The starting design is a nanobody that lies against a helical face of its target, a coiled coil domain-containing protein from Candidatus Moduliflexota.

Target sequence: MRREDKMQRERDNLEGKIASAKDKYVEKRQAEIDKWNTELEELDVKIAAAGVDAKARLAHEEHVRGLRQKRDEAKAKLSEIRSAGDDKWEDLKDGMENVWTSIKDGFEKIKAKF

Starting nanobody: QVQLVESGGGLVQAGGSLRLSCAASGFASNIGTARWYRQAPGKEREWVAAITAGTGKAYYADSVKGRFTISRDNAKNTVYLQMNSLKPEDTAVYYCNVVGAPEGEPEELYWGQGTQVTVSA

A model of the two together, with the target as the first chain:
């Protein structure tokens, strides 16, 4: 095998590993978004069923509205990663981690109120 | 322009049935969680039923369990409330409330105008 052929195989193998890592990251985060969508619907029902006065219900609905906005931000960032080239997705990933942590923390905080 | 239109209310004798509809239009996709509320004269608005979009699971207030059925038709973007074995205490204005997003807009809560249900003894 010529030296140039070996170098080309090594580049192809690395590119395959990067694409696989990206696909695994995207799959994991998509599953978390799907779980948040279910949790948001459960909160919609819990707020309705709680039998609290209108002021309390509106306050809870405002908090859930904030979570929907953060979930939509996470969806948009994941879409950017999905579309990104293999050389750019890790930069987007690093920026996304703080947003993701903020969303998780917000969900737990609001869920604890119920 | 987003719009929720309730229909199907009316006057019915105790023991009768009515089917309410809440037709959603102007949303970018199917509505999310849909809920029915009702408000009787002199009372606060109270929750009646809910149905989720993801799982399609239905939930009911204790006062209507076994008598009312919430359902959705995603092809028509419409939510229904089948009300059977109606009682005079079911008399109220019934409102639908949905999670939805107009095109290019975030998800928000939207209310319909309400439809009157009157159950005579």
């Amino acid at each position: 095998m010529r030296r140039e052929d070996k170098m080309q195989r090594e580049r192809d193998n690395l590119e395959g590993k990067i694409a696989s890592a990206k696909d695994k990251y995207v799959e994991k985060r998509q599953a978390e978004i799907d779980k948040w969508n279910t949790e948001l619907e459960e909160l919609d029902v819990k707020i309705a069923a709680a039998g609290v006065d209108a002021k309390a219900r509106l306050a809870h609905e405002e908090h859930v509205r904030g979570l929907r906005q953060k979930r939509d931000e996470a969806k948009a960032k994941l879409s950017e990663i999905r579309s990104a080239g293999d050389d750019k997705w890790e930069d987007l990933k690093d920026g996304m981690e703080n947003v993701w942590t903020s969303i998780k923390d917000g969900f737990e905080k609001i869920k604890a109120k119920f | 322009q987003v719009q929720l239109v309730e229909s199907g209310g009316g006057l019915v004798q105790a023991g009768g049935s009515l089917r309410l509809s809440c037709a959603a239009s102007g949303f970018a996709s199917n509505i999310g969680t849909a809920r029915w509320y009702r408000q009787a004269p002199g009372k606060e608005r109270e929750w009646v039923a809910a149905i989720t979009a993801g799982t399609g699971k239905a939930y009911y207030a204790d006062s209507v369990k076994g008598r009312f059925t919430i359902s959705r038709d995603n092809a028509k973007n419409t939510v229904y409330l089948q009300m059977n074995s109606l009682k005079p205490e079911d008399t109220a204005v019934y409102y639908c409330n949905v999670v939805g997003a107009p095109e290019g807009e975030p998800e928000e809560l939207y209310w319909g105008q309400g439809t009157q249900v009157t159950v005579s003894a």

Residues are numbered sequentially along each chain, not by an antibody scheme. In CDR1, T33 and R35 hydrogen-bond to the target's D44, and R35 forms a salt bridge with its E61. CDR2 holds the target's E41 through T52 and the backbone of A53 and G54, and covers its V45 with Y59. Framework residue W47 rests on the target's A48 and A49. In CDR3, V99, E107, E108 and L109 meet the target's R68, R71, R65 and E61, respectively.

All structures and outcomes here are computed, and none has been confirmed by experiment. Each candidate makes replacements in the parent, the best design so far, and is compared with it.

Q: What does L109W do in CDR3?

A: It comes out ahead in the prediction and becomes the parent. Leucine lay against the target's E61. Tryptophan keeps that contact, extends across V64, R65 and R68, and hydrogen-bonds to D44, although the binder's T33 gives up its own bond there. A broad ring that can also donate a hydrogen bond plausibly suits this mix of acidic groups and long side chains.

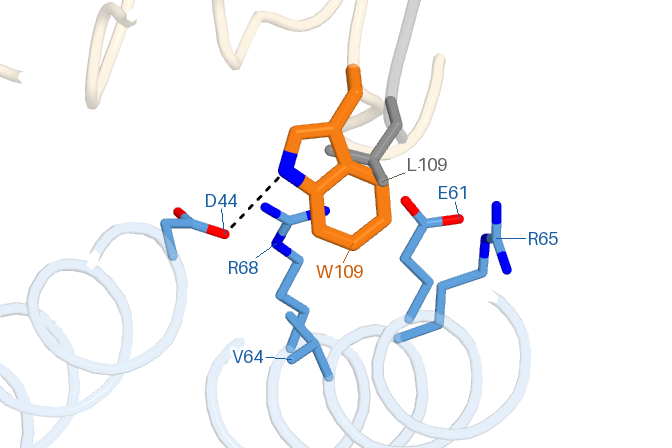
L109W beside target D44, E61, V64, R65 and R68, with the old side chain gray, the new one orange and target residues blue. Each close-up shows one of several predicted models, with close polar atoms joined by dashes; the description keeps to bonds found in a majority of the models.

Q: How does G32R/T33K/T52S fare?

A: It scores far below the parent, and the model cannot place the binder reliably. In the parent, T33 sits against the target's D44, while T52 touches E41 and G32 grazes it. Positive side chains might seem suited to these acids, but they may be too long here. No single replacement can be blamed.

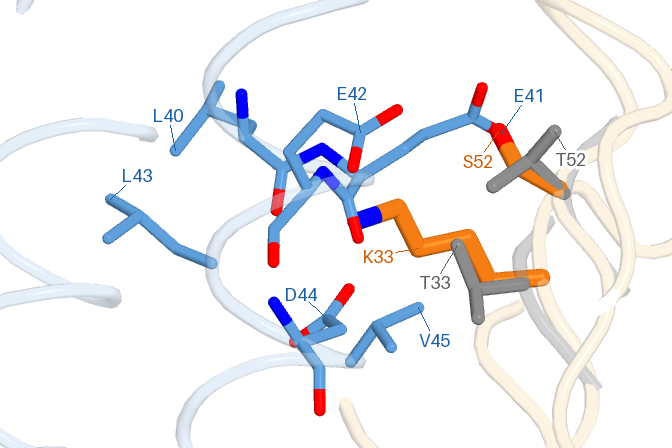
T33K and T52S laid onto the parent's pose, near target E41, D44 and V45.

Q: What about T52K/T55H/W109H?

A: Predicted affinity is much lower, with no trustworthy binding geometry. T52 and, faintly, T55 touched the target's E41, while W109 spanned the patch from D44 to R68. Crowding CDR2 or shrinking the CDR3 ring could each be responsible.

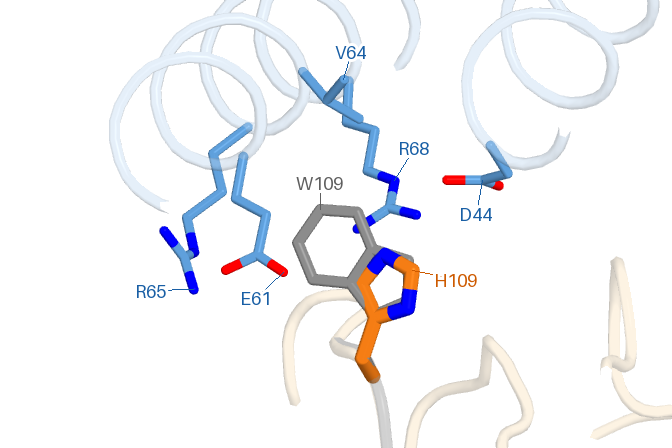
W109H laid onto the parent's pose, with target D44, E61, V64, R65 and R68.

Q: What happens with T33Y alone?

A: It is predicted to be strongly deleterious. Threonine touched the target's D44, whereas tyrosine spreads over E41, D44 and V45 and bonds to the E41 backbone. However, the binder's R35 loses its hold on the D44 backbone and A48, G54 loses its bond to E41, and E107 comes near the like-charged target D72. The ring seems to win its contacts by displacing its neighbors.

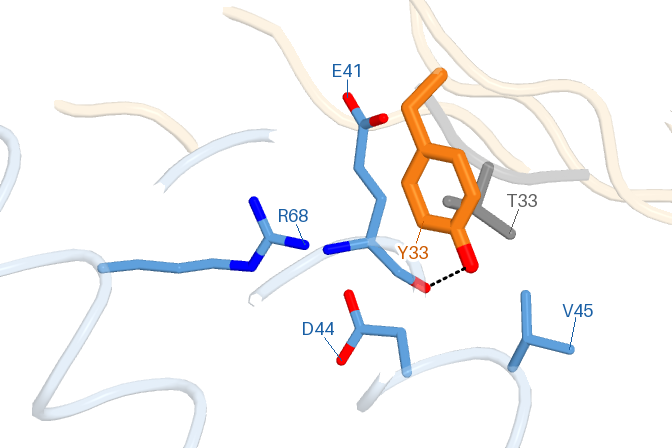
T33Y among target E41, D44, V45 and R68.

Q: And G54H, in CDR2?

A: The replacement is predicted to be neutral, so the parent stays. Histidine preserves the backbone bond to the target's E41 and adds side-chain contact with N37 and E41. The binder's T33 and T55 gain hydrogen bonds, but W109 loses its bond to the target's D44 and its contact with E61 and V64. These changes may cancel out.

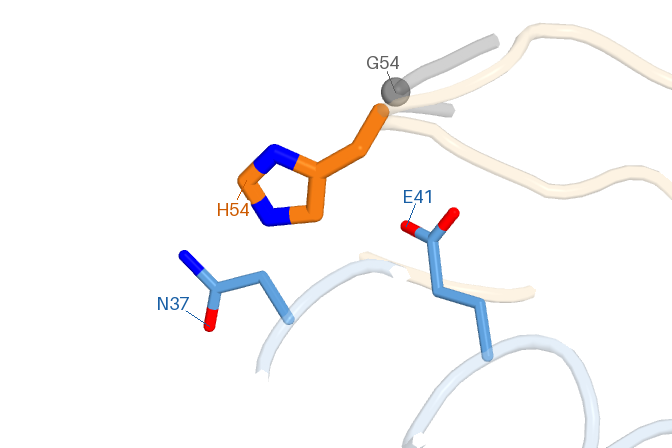
G54H next to target N37 and E41.

Q: How does V99L/E105R/E107S compare?

A: It scores above the parent and takes its place. L99 settles against the target's R68, which valine only brushed in the parent. S107 gives up the glutamate's salt bridges to R68 and R71, and position 105 makes no lasting contact before or after. T33 regains its bond to the target's D44, while W109 now lies on just D44 and E61. The overall negative charge of CDR3 falls, which might help, but the contacts do not clearly explain the gain.

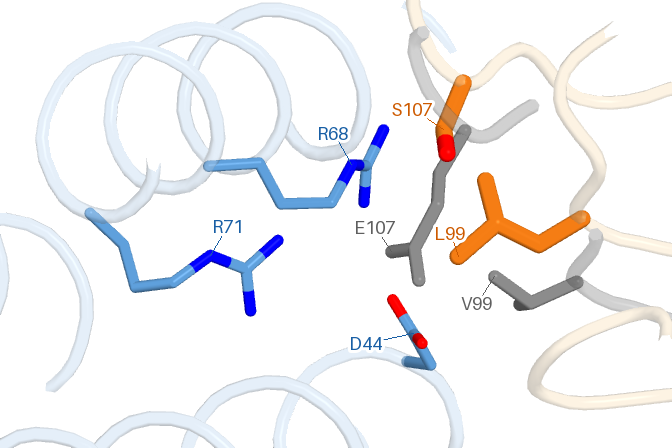
E107S and V99L with target D44, R68 and R71.

Q: What follows from T52V/Y59N/L99G?

A: The candidate scores about level with the parent and is not kept. V52, similar in shape to threonine, still touches the target's E41, and N59 still reaches V45. G99 loses the contact with R68. In this combination, at least, neither the ring at 59 nor a side chain at 99 appears essential.

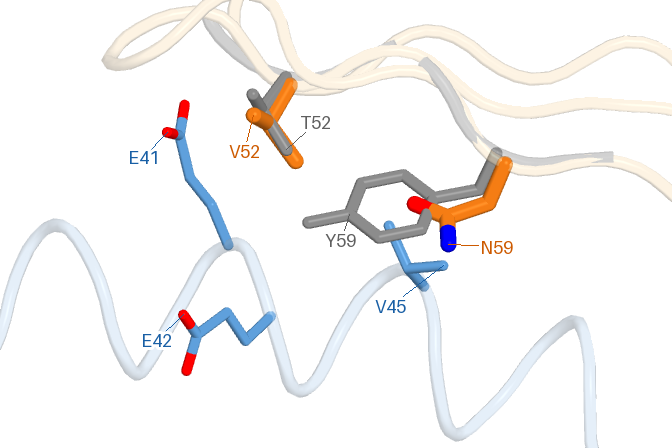
T52V and Y59N with target E41, E42 and V45.

Q: Where does Y59F/L99Q/W109V land?

A: It falls far behind in the prediction. F59 still covers the target's V45, and Q99 adds a hydrogen bond to R68. V109, however, loses the tryptophan's contacts with D44 and E61, and the binder's R35 loses both its E61 salt bridge and its contact with A48. The smaller residue at 109 is a likely cause, though it is not isolated here.

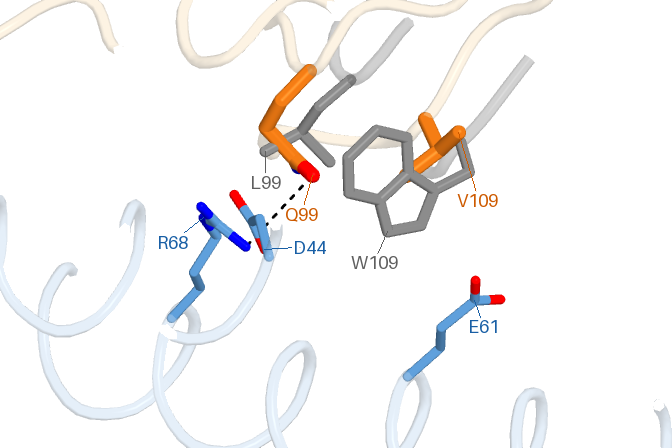
L99Q and W109V with target D44, E61 and R68.

Q: What is the effect of T33H/Y59V/L99Q?

A: It scores far below the parent and yields no dependable complex. The original residues touched the target's D44, V45 and R68, respectively. Histidine puts another ring where tyrosine fared badly, so crowding at 33 is a reasonable guess, although the other replacements may contribute.

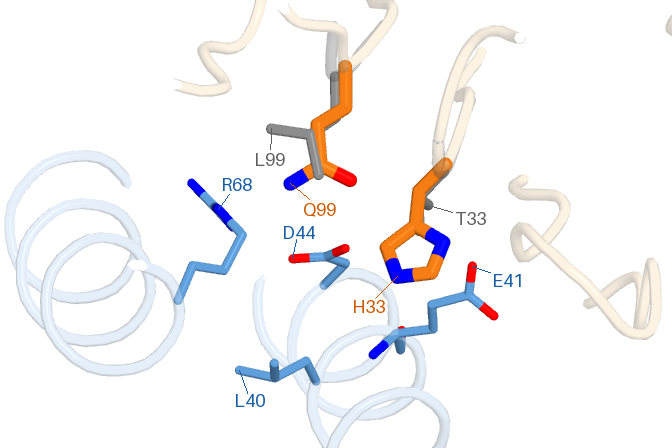
T33H and L99Q laid onto the parent's pose, near target E41, D44 and R68.

Q: What if W109L restores the starting residue?

A: Predicted affinity is much lower, and the binder's placement becomes uncertain. This single replacement removes the ring that lay on the target's D44 and E61. Leucine did support a modelled interface in the starting design, so this parent may depend more heavily on tryptophan now that the E107 salt bridges are gone.

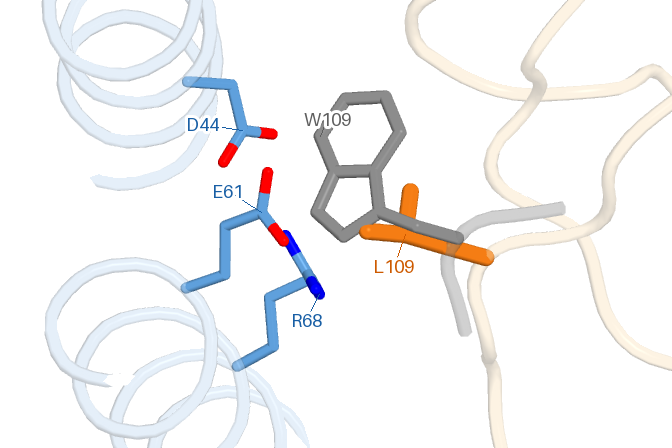
W109L with target D44, E61 and R68.

Q: How does T33L/Y59W/W109N turn out?

A: The combination is predicted to be strongly deleterious, with no reliable fit to the target. Leucine cannot make the hydrogen bond that T33 gave the target's D44, tryptophan adds bulk where Y59 met V45, and asparagine offers much less surface than W109 did to D44 and E61. Their separate costs are unknown.

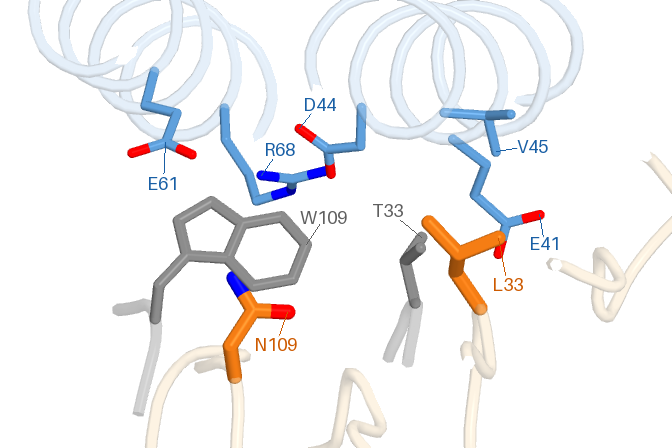
T33L and W109N with target E41, D44, V45, E61 and R68.

Q: What does A53M/Y59M/L99D bring?

A: It comes out far behind in the prediction, and the binder shifts on the target. M53 loses the backbone bond to the target's E41, M59 moves from V45 to E41 and E42, and D99 trades contact with R68 for a salt bridge to R71. The binder's T33 and R35 both lose their bonds to D44. The new charge pair seems a poor exchange for the hold on E41 and D44.

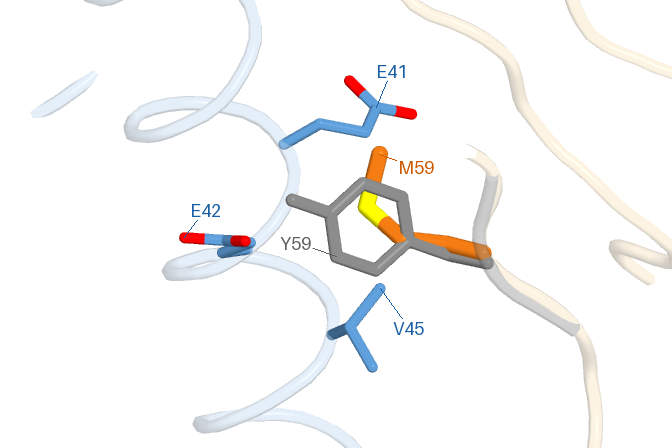
Y59M with target E41, E42 and V45, the parent laid onto the new pose.

Q: What do we get from G54I/S107L/E108Q?

A: Predicted affinity is higher, and this candidate becomes the parent. I54 keeps the backbone bond to the target's E41 and lays its side chain against N37 and E41. L107, like serine, only skims the target's arginines. Q108 gives up the salt bridge to R65, and L99 eases away from R68. The added surface at 54 may help, but histidine made similar contacts without a gain, so the credit stays with the set.

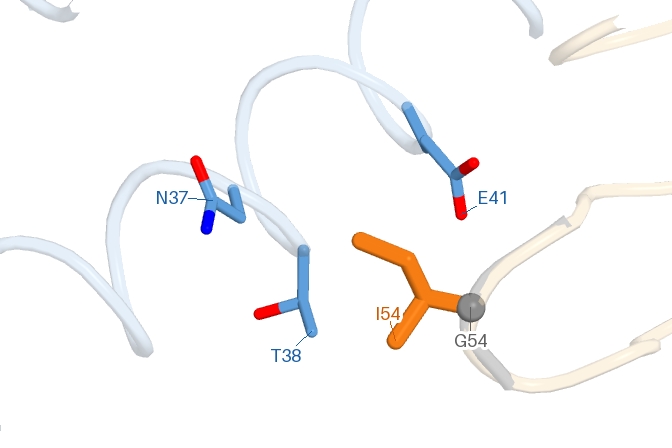
G54I beside target N37, T38 and E41.

Q: How about T52I/Y59W/L99E?

A: It scores far below the parent, and the model finds no convincing arrangement. T52 touched the target's E41, Y59 covered V45 and in this parent also bonded to E42, and L99 lay at the fringe of D44 and R68. Larger CDR2 side chains may not fit, or E99 may be repelled by D44.

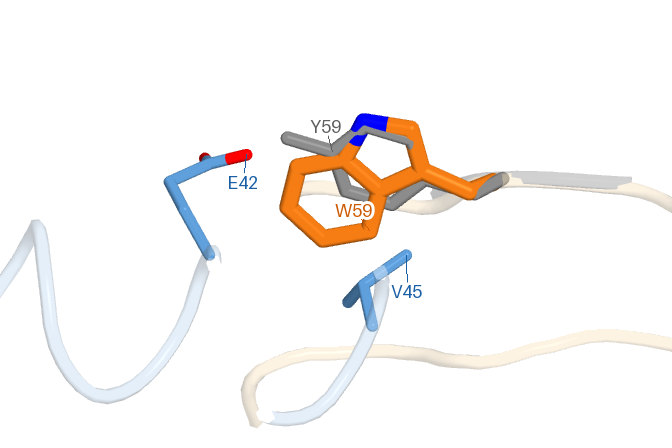
Y59W laid onto the parent's pose, with target E42 and V45.

Q: What is the result of R35K/L99Y/L107I?

A: Predicted affinity is essentially unchanged, and the parent is retained. K35 keeps the salt bridge to the target's E61. It loses the arginine's contacts with the D44 backbone and A48, but also its closeness to the like-charged R57. Y99 gains contact with R68, I107 has no stable partner, and Y59 loses its bond to E42. The preserved positive charge at 35 may be what matters most there.

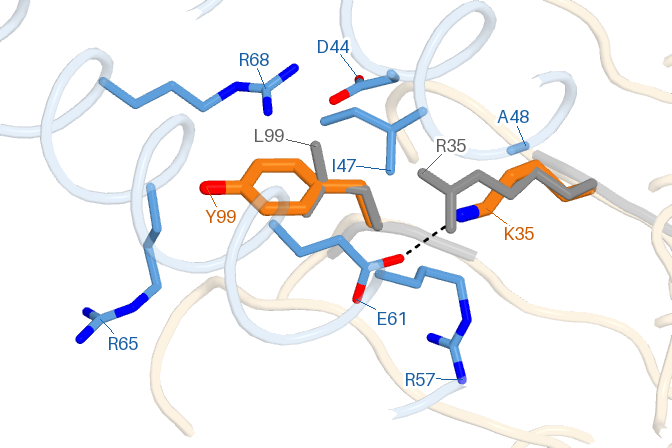
R35K and L99Y with target D44, A48, R57, E61 and R68.

Q: How does L99V/P106L/L107D perform?

A: It comes out behind in the prediction. All three positions touched the target only lightly before. Now V99 meets the target's R68, L106 meets D72, and D107 forms a salt bridge with R71. Meanwhile, the binder's A50 loses contact with V45, and Y59 loses its bond to E42. Gains at the CDR3 edge may come at the expense of the CDR2 fit.

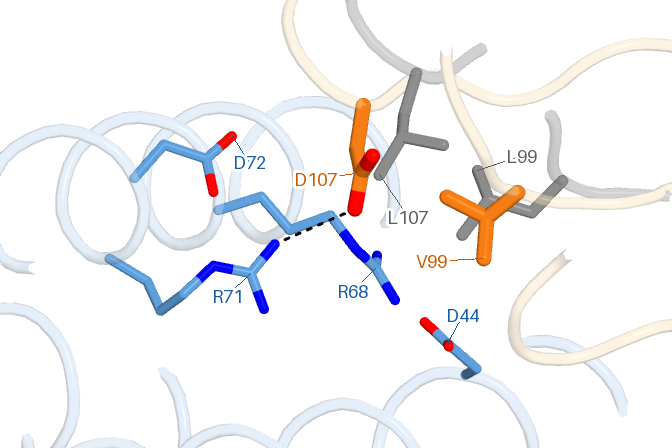
L107D and L99V with target D44, R68, R71 and D72.

Q: What does I54L do by itself?

A: It is predicted to be neutral, and I54 stays. Leucine touches the same target residues, N37 and E41, and keeps the backbone bond to E41. The position appears indifferent to where the side chain branches.

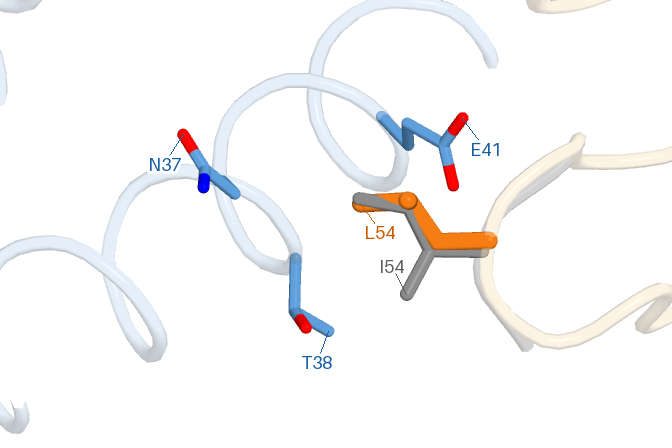
I54L beside target N37, T38 and E41.

Q: And L107E/Q108D/W109L?

A: The candidate scores far below the parent. E107 and D108 turn glancing contacts into salt bridges with the target's R71 and R65. L109 keeps contact with E61 but not D44, T33 loses its bond to D44, and A50 leaves V45. Exposed salt bridges often gain little because their charges are already well solvated, and these apparently cannot make up for the missing tryptophan.

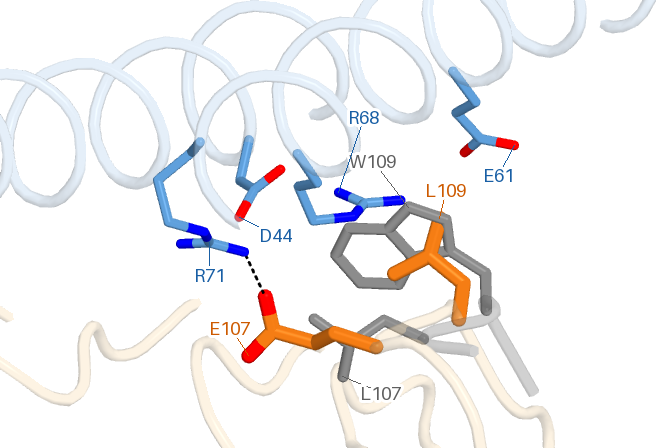
W109L and L107E with target D44, E61, R68 and R71.

The best design overall carries G54I/V99L/E105R/E107L/E108Q/L109W. It scores far above the start, and its interface is predicted with confidence.

Final nanobody: QVQLVESGGGLVQAGGSLRLSCAASGFASNIGTARWYRQAPGKEREWVAAITAITGKAYYADSVKGRFTISRDNAKNTVYLQMNSLKPEDTAVYYCNVLGAPEGRPLQWYWGQGTQVTVSA

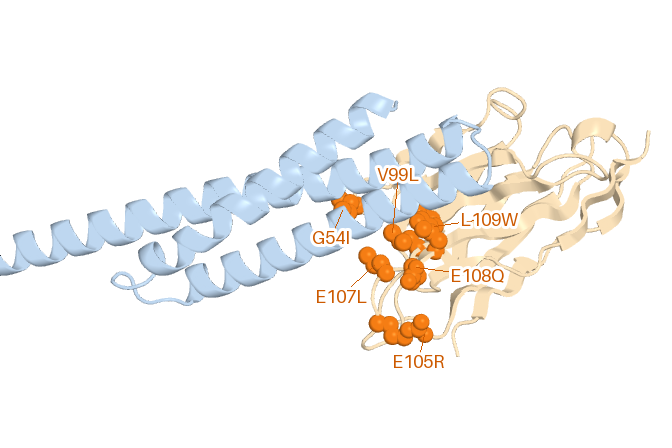
The final complex, with the target pale blue, the binder pale orange and side chains that differ from the start as orange spheres.

Q: What does this target want from a binder?

A: The predictions favor a close fit around the target's E41, D44, V45 and E61. Tryptophan at binder position 109, lying on D44 and E61, has the clearest support, since it helps as a single replacement and every candidate that removes it falls far behind. Position 33 favors a small hydrogen-bonding threonine beside D44, and position 35 appears to need a positive side chain facing E61.

In CDR2, the favored arrangement has a compact residue at 52, backbone bonds from 53 and 54 to the target's E41, and isoleucine or leucine at 54 against N37. The binder's A50 and Y59 cover the target's V45, though asparagine at 59 is tolerated in one combination, and the unvaried W47 covers A48 and A49. Position 99 accepts uncharged residues of very different sizes.

The predictions argue against bulk at 33, a smaller residue at 109, and changes that loosen the hold on the target's E41 and D44. They also give no reason to chase the target's R65, R68 and R71 with acidic residues. Candidates that add such salt bridges fall behind and those that shed them come out ahead, though always alongside other replacements.